The target was a bacterial DUF433 domain-containing protein. Its site was a broad one, taking in an acidic patch, a helical surface of mixed aromatic, aliphatic and basic side chains, and a leucine-rich loop near the C-terminus.

Target sequence: MNLHDYFEFINDTQIRIKGHRIYIDDVLEEYLRYKSPEELLYRFRTLNLEKIHAVILYYEANREEVEAYLLRVRQYREEAYQKWLATEGSSPRIVELRQRLKKYRQKLIAEGKRLLEPLEPL

The starting design was a helical minibinder of 92 residues: MSEEERERLRRAQESLRRFVDYAERQIYRPKGSPEYEEFAEATLRGYKERVKAVAAVLGIEMDEEEFLVFLSENHPELLSLLDVVERKRRER

In silico complex, binder last:
């Protein structure tokens, strides 16, 4: 079994686990936060230990290349957000909507409404 | 919060996080097609369901405007999909 057989190499920011909507960076970001294979299995319930270990082995056997990949993924997401912000996010309609929603959020807080907090990594 | 509730929250947040990650990889494809309109509607529906699932674990009630507040603060790039969905609804 070749390790590449576990993955679909779509482009330089998308290495996906075959048969899943899970990319290796999804798994590796948790692994690099010291999650055990068993914890990873629990969080990625459609995977199995074989596939989780394949991702880890691929990383450990190719650390330089995979770390460069992880950096490209992080950069791609930031660039895509900045591009959206500079284009669609700067349209008067979106700017006005976001301003209205910010004011509404402040009103809800002043009225003591319990709001859902931002999503945190953990 | 109990350990059981903490774990349920972690699962709900991770489900939302993965959904957004997948959606962000697709949001920038060419627009104006029926396929993109279906994508936009499905994405907003799936996002809302997952946000409300997180809120439910925490016992937080969330109406439509409060959902938009959360979306705007946490994933503002998805606001572009609202225009697509609203246009589709007006054409019905």
């Amino acid at each position: 079994m070749n390790l590449h057989d576990y993955f679909e190499f779509i482009n330089d920011t998308q290495i996906r686990i075959k048969g899943h909507r899970i990319y290796i960076d999804d798994v590796l970001e948790e692994y690099l936060r010291y999650k055990s294979p068993e914890e990873l299995l629990y969080r990625f319930r459609t995977l199995n230990l074989e596939k989780i270990h394949a991702v880890i082995l691929y990383y450990e056997a190719n650390r330089e290349e995979v770390e460069a990949y992880l950096l490209r993924v992080r950069q791609y997401r930031e660039e895509a957000y900045q591009k959206w912000l500079a284009t669609e996010g700067s349209s008067p309609r979106i700017v006005e909507l976001r301003q209205r929603l910010k004011k509404y959020r402040q009103k809800l807080i002043a009225e003591g409404k319990r709001l859902l907090e931002p999503l945190e990594p953990l | 919060m109990s350990e059981e509730e903490r774990e349920r929250l972690r699962r709900a947040q991770e489900s939302l996080r993965r959904f957004v990650d997948y959606a962000e990889r697709q949001i920038y494809r060419p627009k104006g097609s029926p396929e993109y309109e279906e994508f936009a509607e499905a994405t907003l529906r799936g996002y809302k369901e997952r946000v409300k699932a997180v809120a439910a674990v925490l016992g937080i009630e969330m109406d439509e405007e409060e959902f938009l507040v959360f979306l705007s603060e946490n994933h503002p790039e998805l606001l572009s999909l609202l225009d697509v969905v609203e246009r589709k609804r007006r054409e019905r």

Nothing here was measured; every structure and every effect on binding is a prediction.

At the outset, the binder's first helix ran past target Asp25 and Asp26, its third lay along target Leu101 and Tyr104, and its fourth met target Trp84. This design served as the first running best.

The first variant carried p.Lys31Asp and p.Glu66Asp, and predicted affinity fell. Binder loop position 31 traded a salt bridge with target Glu88 for bridges with target Arg16 and Arg21, while the shorter acid at position 66 still reached target Lys113. The new pairings evidently brought no net benefit.

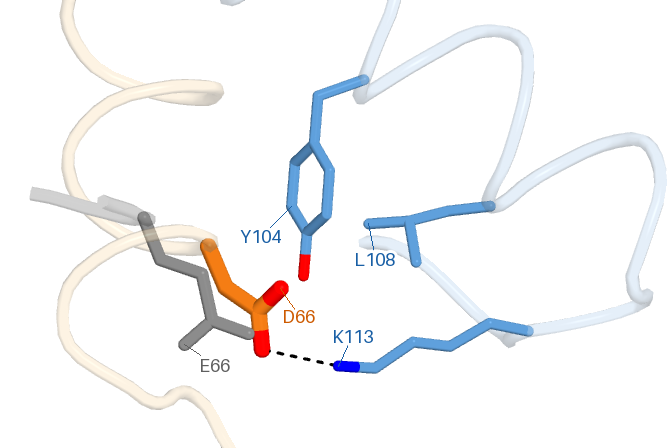
Here p.Glu66Asp is shown with target Tyr104, Leu108 and Lys113, with the old side chain gray, the new one orange and the target's residues blue. Here and below, any dashes link polar atoms that lie close in one sampled model; the text goes by what most predictions agree on, which may be fewer bonds.

With p.Arg11Phe, p.Leu58Gln and p.Val69His, the modelled interaction got weaker. Binder position 11, in the first helix, lost its hydrogen bond and packing with target Tyr42, and position 69, in the third, lost touch with target Tyr104. Either loss could have contributed.

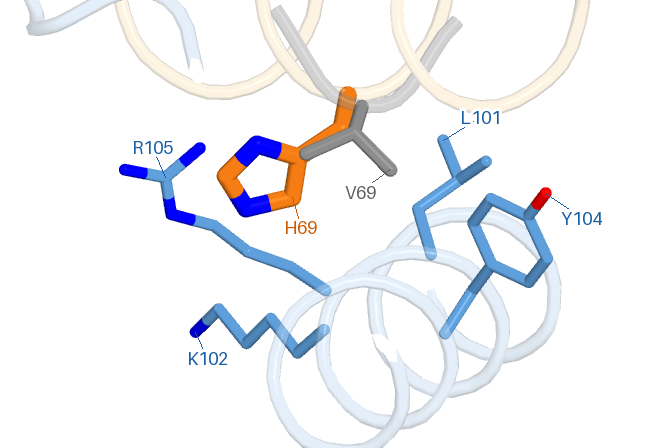
The p.Val69His mutation is drawn among target Leu101, Tyr104 and Arg105.

Next came p.Arg11Gln, p.Lys31Met and p.Leu58Arg, which together were expected to hurt. Binder positions 11 and 31 let go of target Tyr42 and Glu88, respectively. Position 58 kept its hydrogen bond to target Arg114, understandably, since that bond used the binder's backbone.

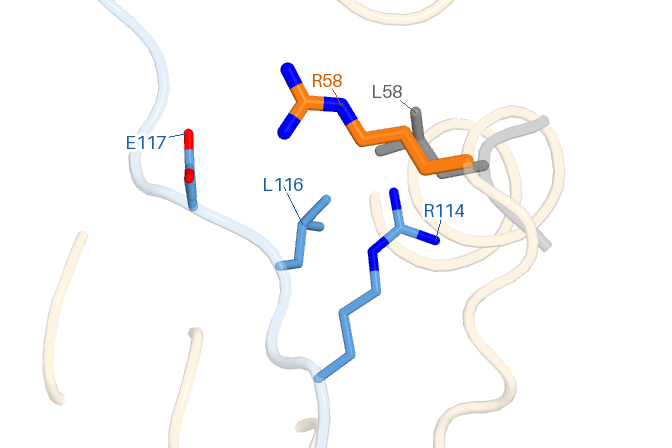
Target Arg114, Leu116 and Glu117 accompany p.Leu58Arg, with the old binder superimposed on the new pose.

The combination of p.Gln26Asn, p.Pro30Leu and p.Phe70Tyr made predicted binding far stronger. Two previously idle positions in the binder's first helix engaged: Asn26 hydrogen-bonded to target Asp26, and Leu30 rested against target Arg21. Binder Tyr70 lay on target Leu116 as phenylalanine had, and binder Arg18 gained a salt bridge to target Glu30. Removing proline may have let the helix end settle against the target, though no mutation was tested alone. This variant became the running best.

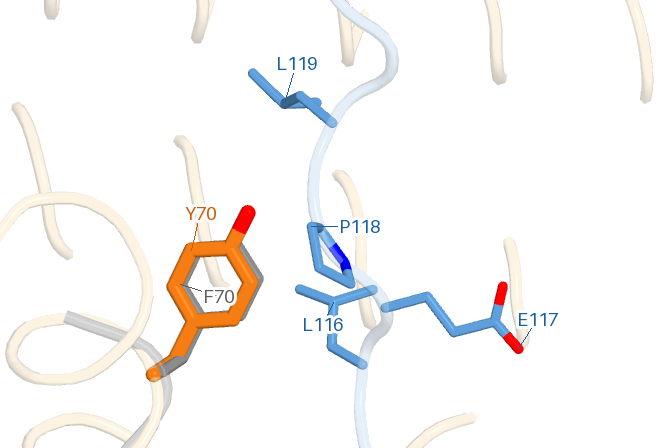
The p.Phe70Tyr mutation appears beside target Leu116, Pro118 and Leu119, with the old binder overlaid on the new pose.

On that background, p.Arg29Phe and p.Tyr70Phe sent predicted affinity down sharply. Binder Arg29, in the first helix, had formed salt bridges with target Asp25 and Asp26, hydrogen-bonded to the backbone of target Thr13, and leaned on target Gln14 and Tyr23. Phenylalanine, uncharged and without side-chain donors, kept none of this. That seemed the likelier cause, because binder position 70 still met target Leu116.

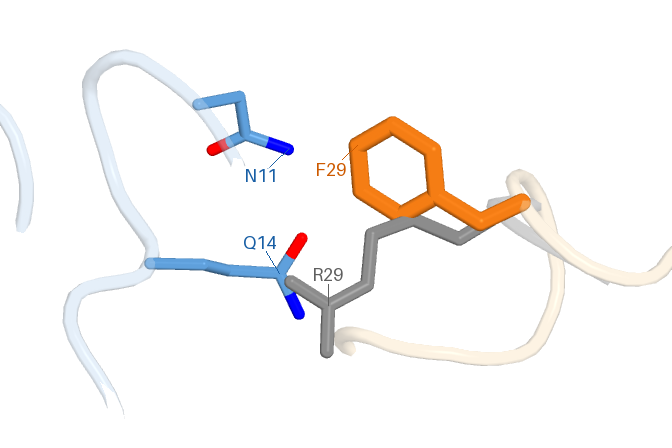
This view shows p.Arg29Phe with target Asn11 and Gln14, the old binder placed on the new pose.

Pairing p.Asp21Glu with p.Tyr70Phe left predicted binding about the same, and neither was kept. The longer acid in the binder's first helix touched target Arg77 without the former salt bridge, but no longer crowded target Glu29. Unless the mutations offset each other, the hydroxyl of binder Tyr70 mattered little.

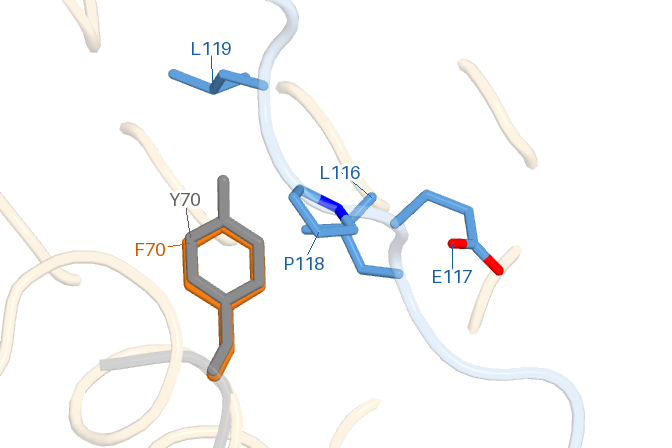
Here p.Tyr70Phe is seen with target Leu116, Pro118 and Leu119.

The modelled interaction became much weaker with p.Leu30Phe, p.Phe39Ser and p.Glu66Ala. The ring at binder position 30 met target Tyr23 instead of Arg21, and binder Asn26 lost its hydrogen bond, perhaps displaced by the added bulk. Alanine removed the salt bridge to target Lys113, while binder position 39 only grazed the target either way.

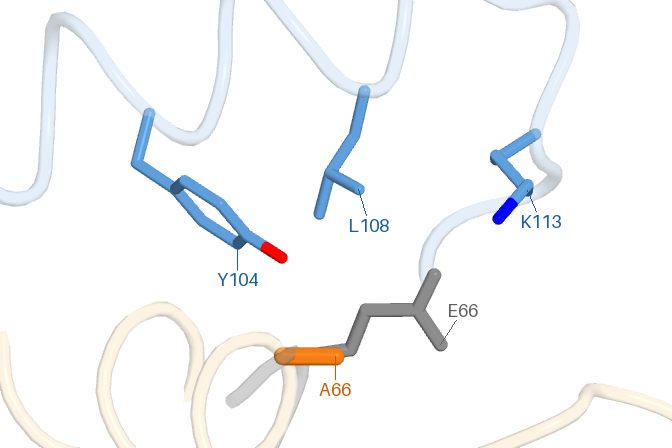
Target Tyr104, Leu108 and Lys113 are drawn around p.Glu66Ala.

Two first-helix mutations, p.Glu24Gly and p.Tyr28Phe, raised predicted affinity. Glycine gave up a salt bridge to target Arg77, while the binder's ring shifted from target Tyr76 and Ala80 to Ala80 and Trp84, a nonpolar surface that plausibly suited phenylalanine. Binder Glu35 also gained a salt bridge to target Arg21. Both mutations joined the running best.

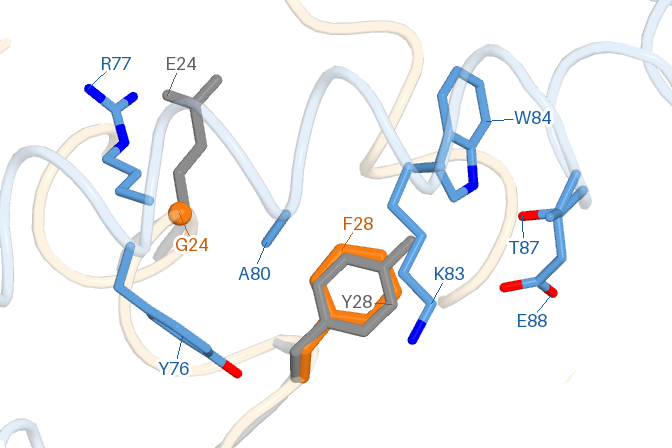
The p.Tyr28Phe and p.Glu24Gly mutations appear with target Tyr76, Arg77, Ala80 and Trp84.

A variant with p.Arg25Asp, p.Tyr70Leu and p.Ser72Tyr was expected to hurt badly. Binder Arg25 had paired with target Asp25 and Asp26. Its replacement bridged to target Arg77, which binder Asp21 then lost as a salt-bridge partner. The two third-helix positions kept their contacts, so reversing a charge beside the acidic patch was the more plausible culprit.

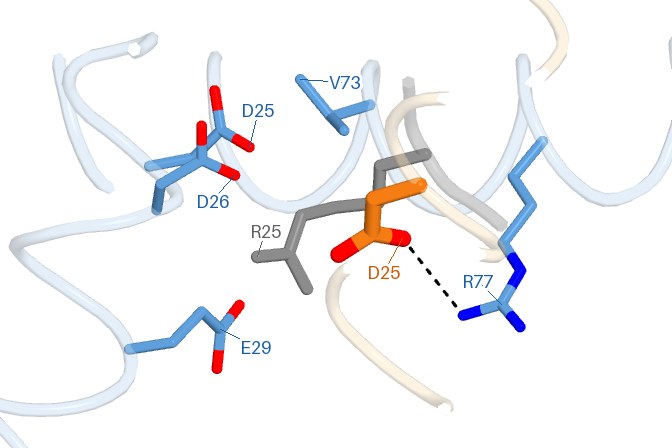
Here p.Arg25Asp is shown with target Asp25, Asp26 and Arg77.

Predicted binding was weaker after p.Val20Gln, p.Tyr22Leu and p.Tyr70Val. In the binder's first helix, Gln20 remained peripheral and Leu22 still met target Asp26, but Leu30 lost its packing. Binder Val70 scarcely reached target Leu116, suggesting that valine was too small there.

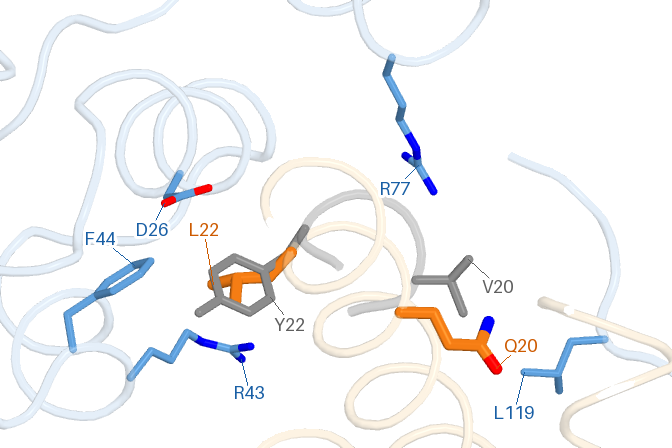
Target Asp26, Arg77 and Leu119 are among the residues drawn with p.Tyr22Leu and p.Val20Gln.

Introducing p.Met62Leu and p.Pro76Ala left predicted affinity essentially unchanged. Binder loop position 62 drew back from target Leu116, while alanine in the fourth helix preserved proline's contacts with target Trp84 and Arg98. The running best stayed as it was.

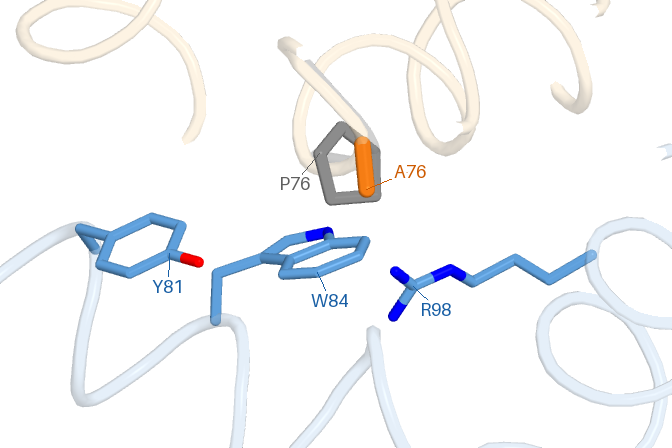
The p.Pro76Ala mutation is shown beside target Tyr81, Trp84 and Arg98.

With p.Phe28Glu, p.Lys31Arg and p.Pro76Phe, predicted affinity fell steeply. Binder position 28 lost target Trp84 and brought a charge to a nonpolar surface, probably a poor match. Binder Phe76 kept target Trp84 but lost Arg98, whereas binder Arg31 maintained the salt bridge to target Glu88.

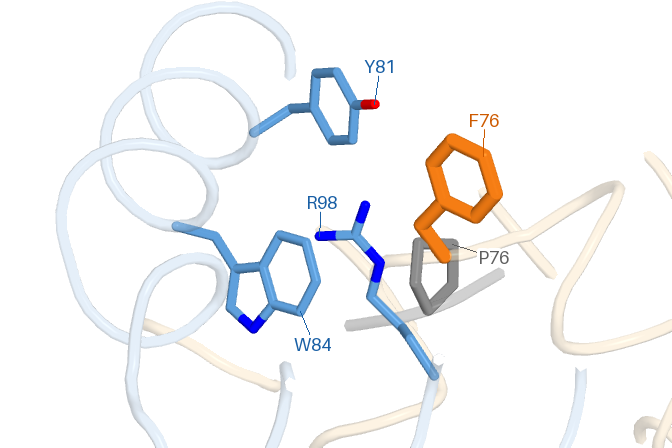
Target Tyr81, Trp84 and Arg98 are pictured with p.Pro76Phe.

Then p.Leu16Gln, p.Glu61Arg and p.Ser80Tyr greatly weakened the modelled interaction. Binder loop position 61 exchanged a backbone hydrogen bond to target Lys113 for a likely repulsion. In the fourth helix, binder Ser80 had hydrogen-bonded to target Trp84 and Glu88, where tyrosine merely pressed against them. Binder position 16 still touched target Leu119.

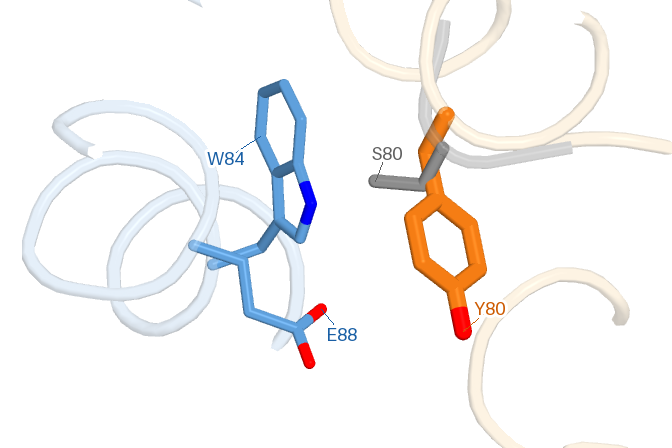
This view shows p.Ser80Tyr with target Trp84 and Glu88.

The variant bearing p.Gln13Asn, p.Asn26Val and p.Glu35Trp had far weaker predicted binding. Binder position 13 stayed on target Leu119, but valine lost the hydrogen bond to target Asp26, and tryptophan, in the second helix, lost the salt bridge to target Arg21. Binder Arg29 also lost its bridge to target Asp26, suggesting that these polar contacts supported one another.

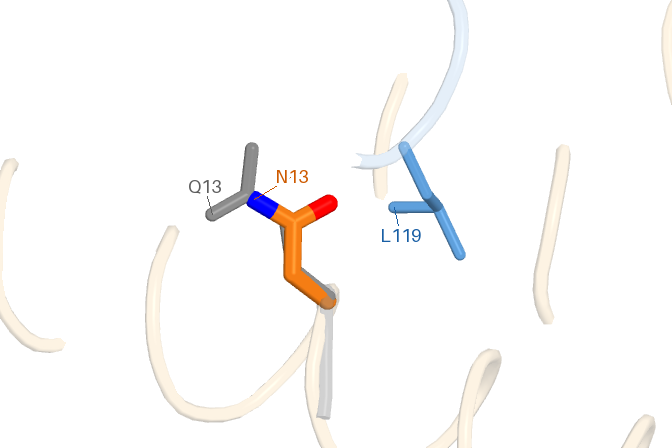
Here p.Gln13Asn appears with target Leu119, the old binder overlaid on the new pose.

Together, p.Arg29Gln and p.Leu58Lys were expected to hurt severely. Binder position 58 again kept its backbone bond, but the network around position 29 shrank to a hydrogen bond with target Gln14. As with phenylalanine earlier, the loss of arginine's charge and reach seemed the best explanation.

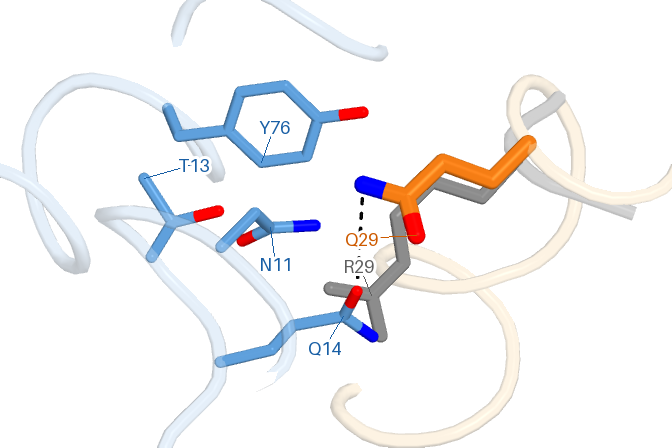
Target Thr13, Gln14 and Tyr76 are shown with p.Arg29Gln, the old binder superimposed on the new pose.

With p.Ser15Asp, p.Asp63Glu and p.Phe67Tyr, the modelled interaction got stronger. Binder Glu63, in a loop, formed a hydrogen bond to target Tyr104, perhaps thanks to its extra length, and binder Phe19 gained contact with target Arg43. However, binder Asp15 and Glu63 sat near like charges, target Glu30 and Glu111, and binder Tyr67 found no lasting partner, so the contacts explained the gain only partly. All three mutations were kept.

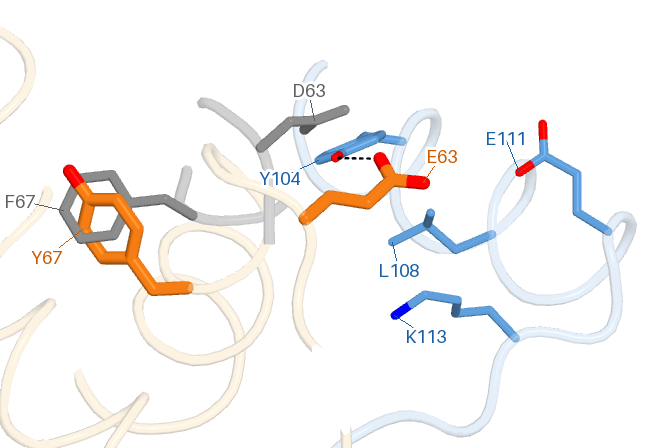
The p.Asp63Glu and p.Phe67Tyr mutations are drawn with target Tyr104, Leu108, Glu111 and Lys113.

That variant was the best overall, with a confidently modelled interface and far stronger predicted binding than the start. It carried p.Ser15Asp, p.Glu24Gly, p.Gln26Asn, p.Tyr28Phe, p.Pro30Leu, p.Asp63Glu, p.Phe67Tyr and p.Phe70Tyr.

Final sequence: MSEEERERLRRAQEDLRRFVDYAGRNIFRLKGSPEYEEFAEATLRGYKERVKAVAAVLGIEMEEEEYLVYLSENHPELLSLLDVVERKRRER

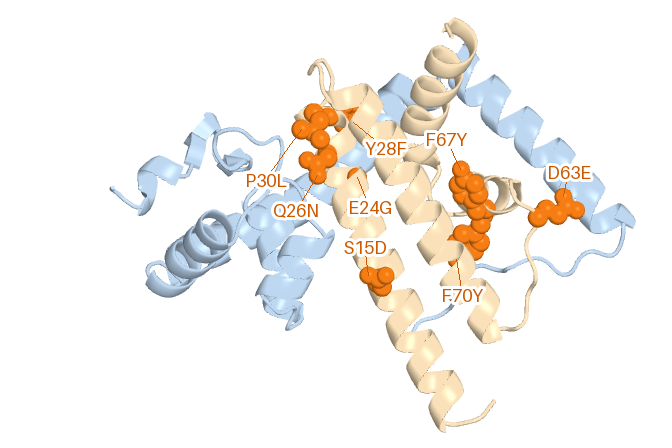
The whole final complex shows the target in pale blue and the binder in pale orange, with side chains that differ from the start as orange spheres.

So what did this target want? Mutations always came in groups, so the lessons for single positions are inferences. Most clearly, the predictions favored binder Arg25 and Arg29 facing target Asp25 and Asp26, supported by a short hydrogen-bonding residue at binder position 26. Nearby, they favored leucine at binder position 30 and an acid at 35, both against target Arg21.

Around target Trp84, they favored a nonpolar ring at binder position 28, a compact residue at 76 and a small hydroxyl side chain at 80. Toward the target's C-terminus, they favored an aromatic ring at binder position 70 on target Leu116, and glutamates at binder positions 63 and 66 for target Tyr104 and Lys113. The changes to avoid, by these predictions, were neutralizing or reversing the two key arginines, putting charge at binder position 28, adding bulky rings at 30, 76 or 80, and placing a positive side chain beside target Lys113.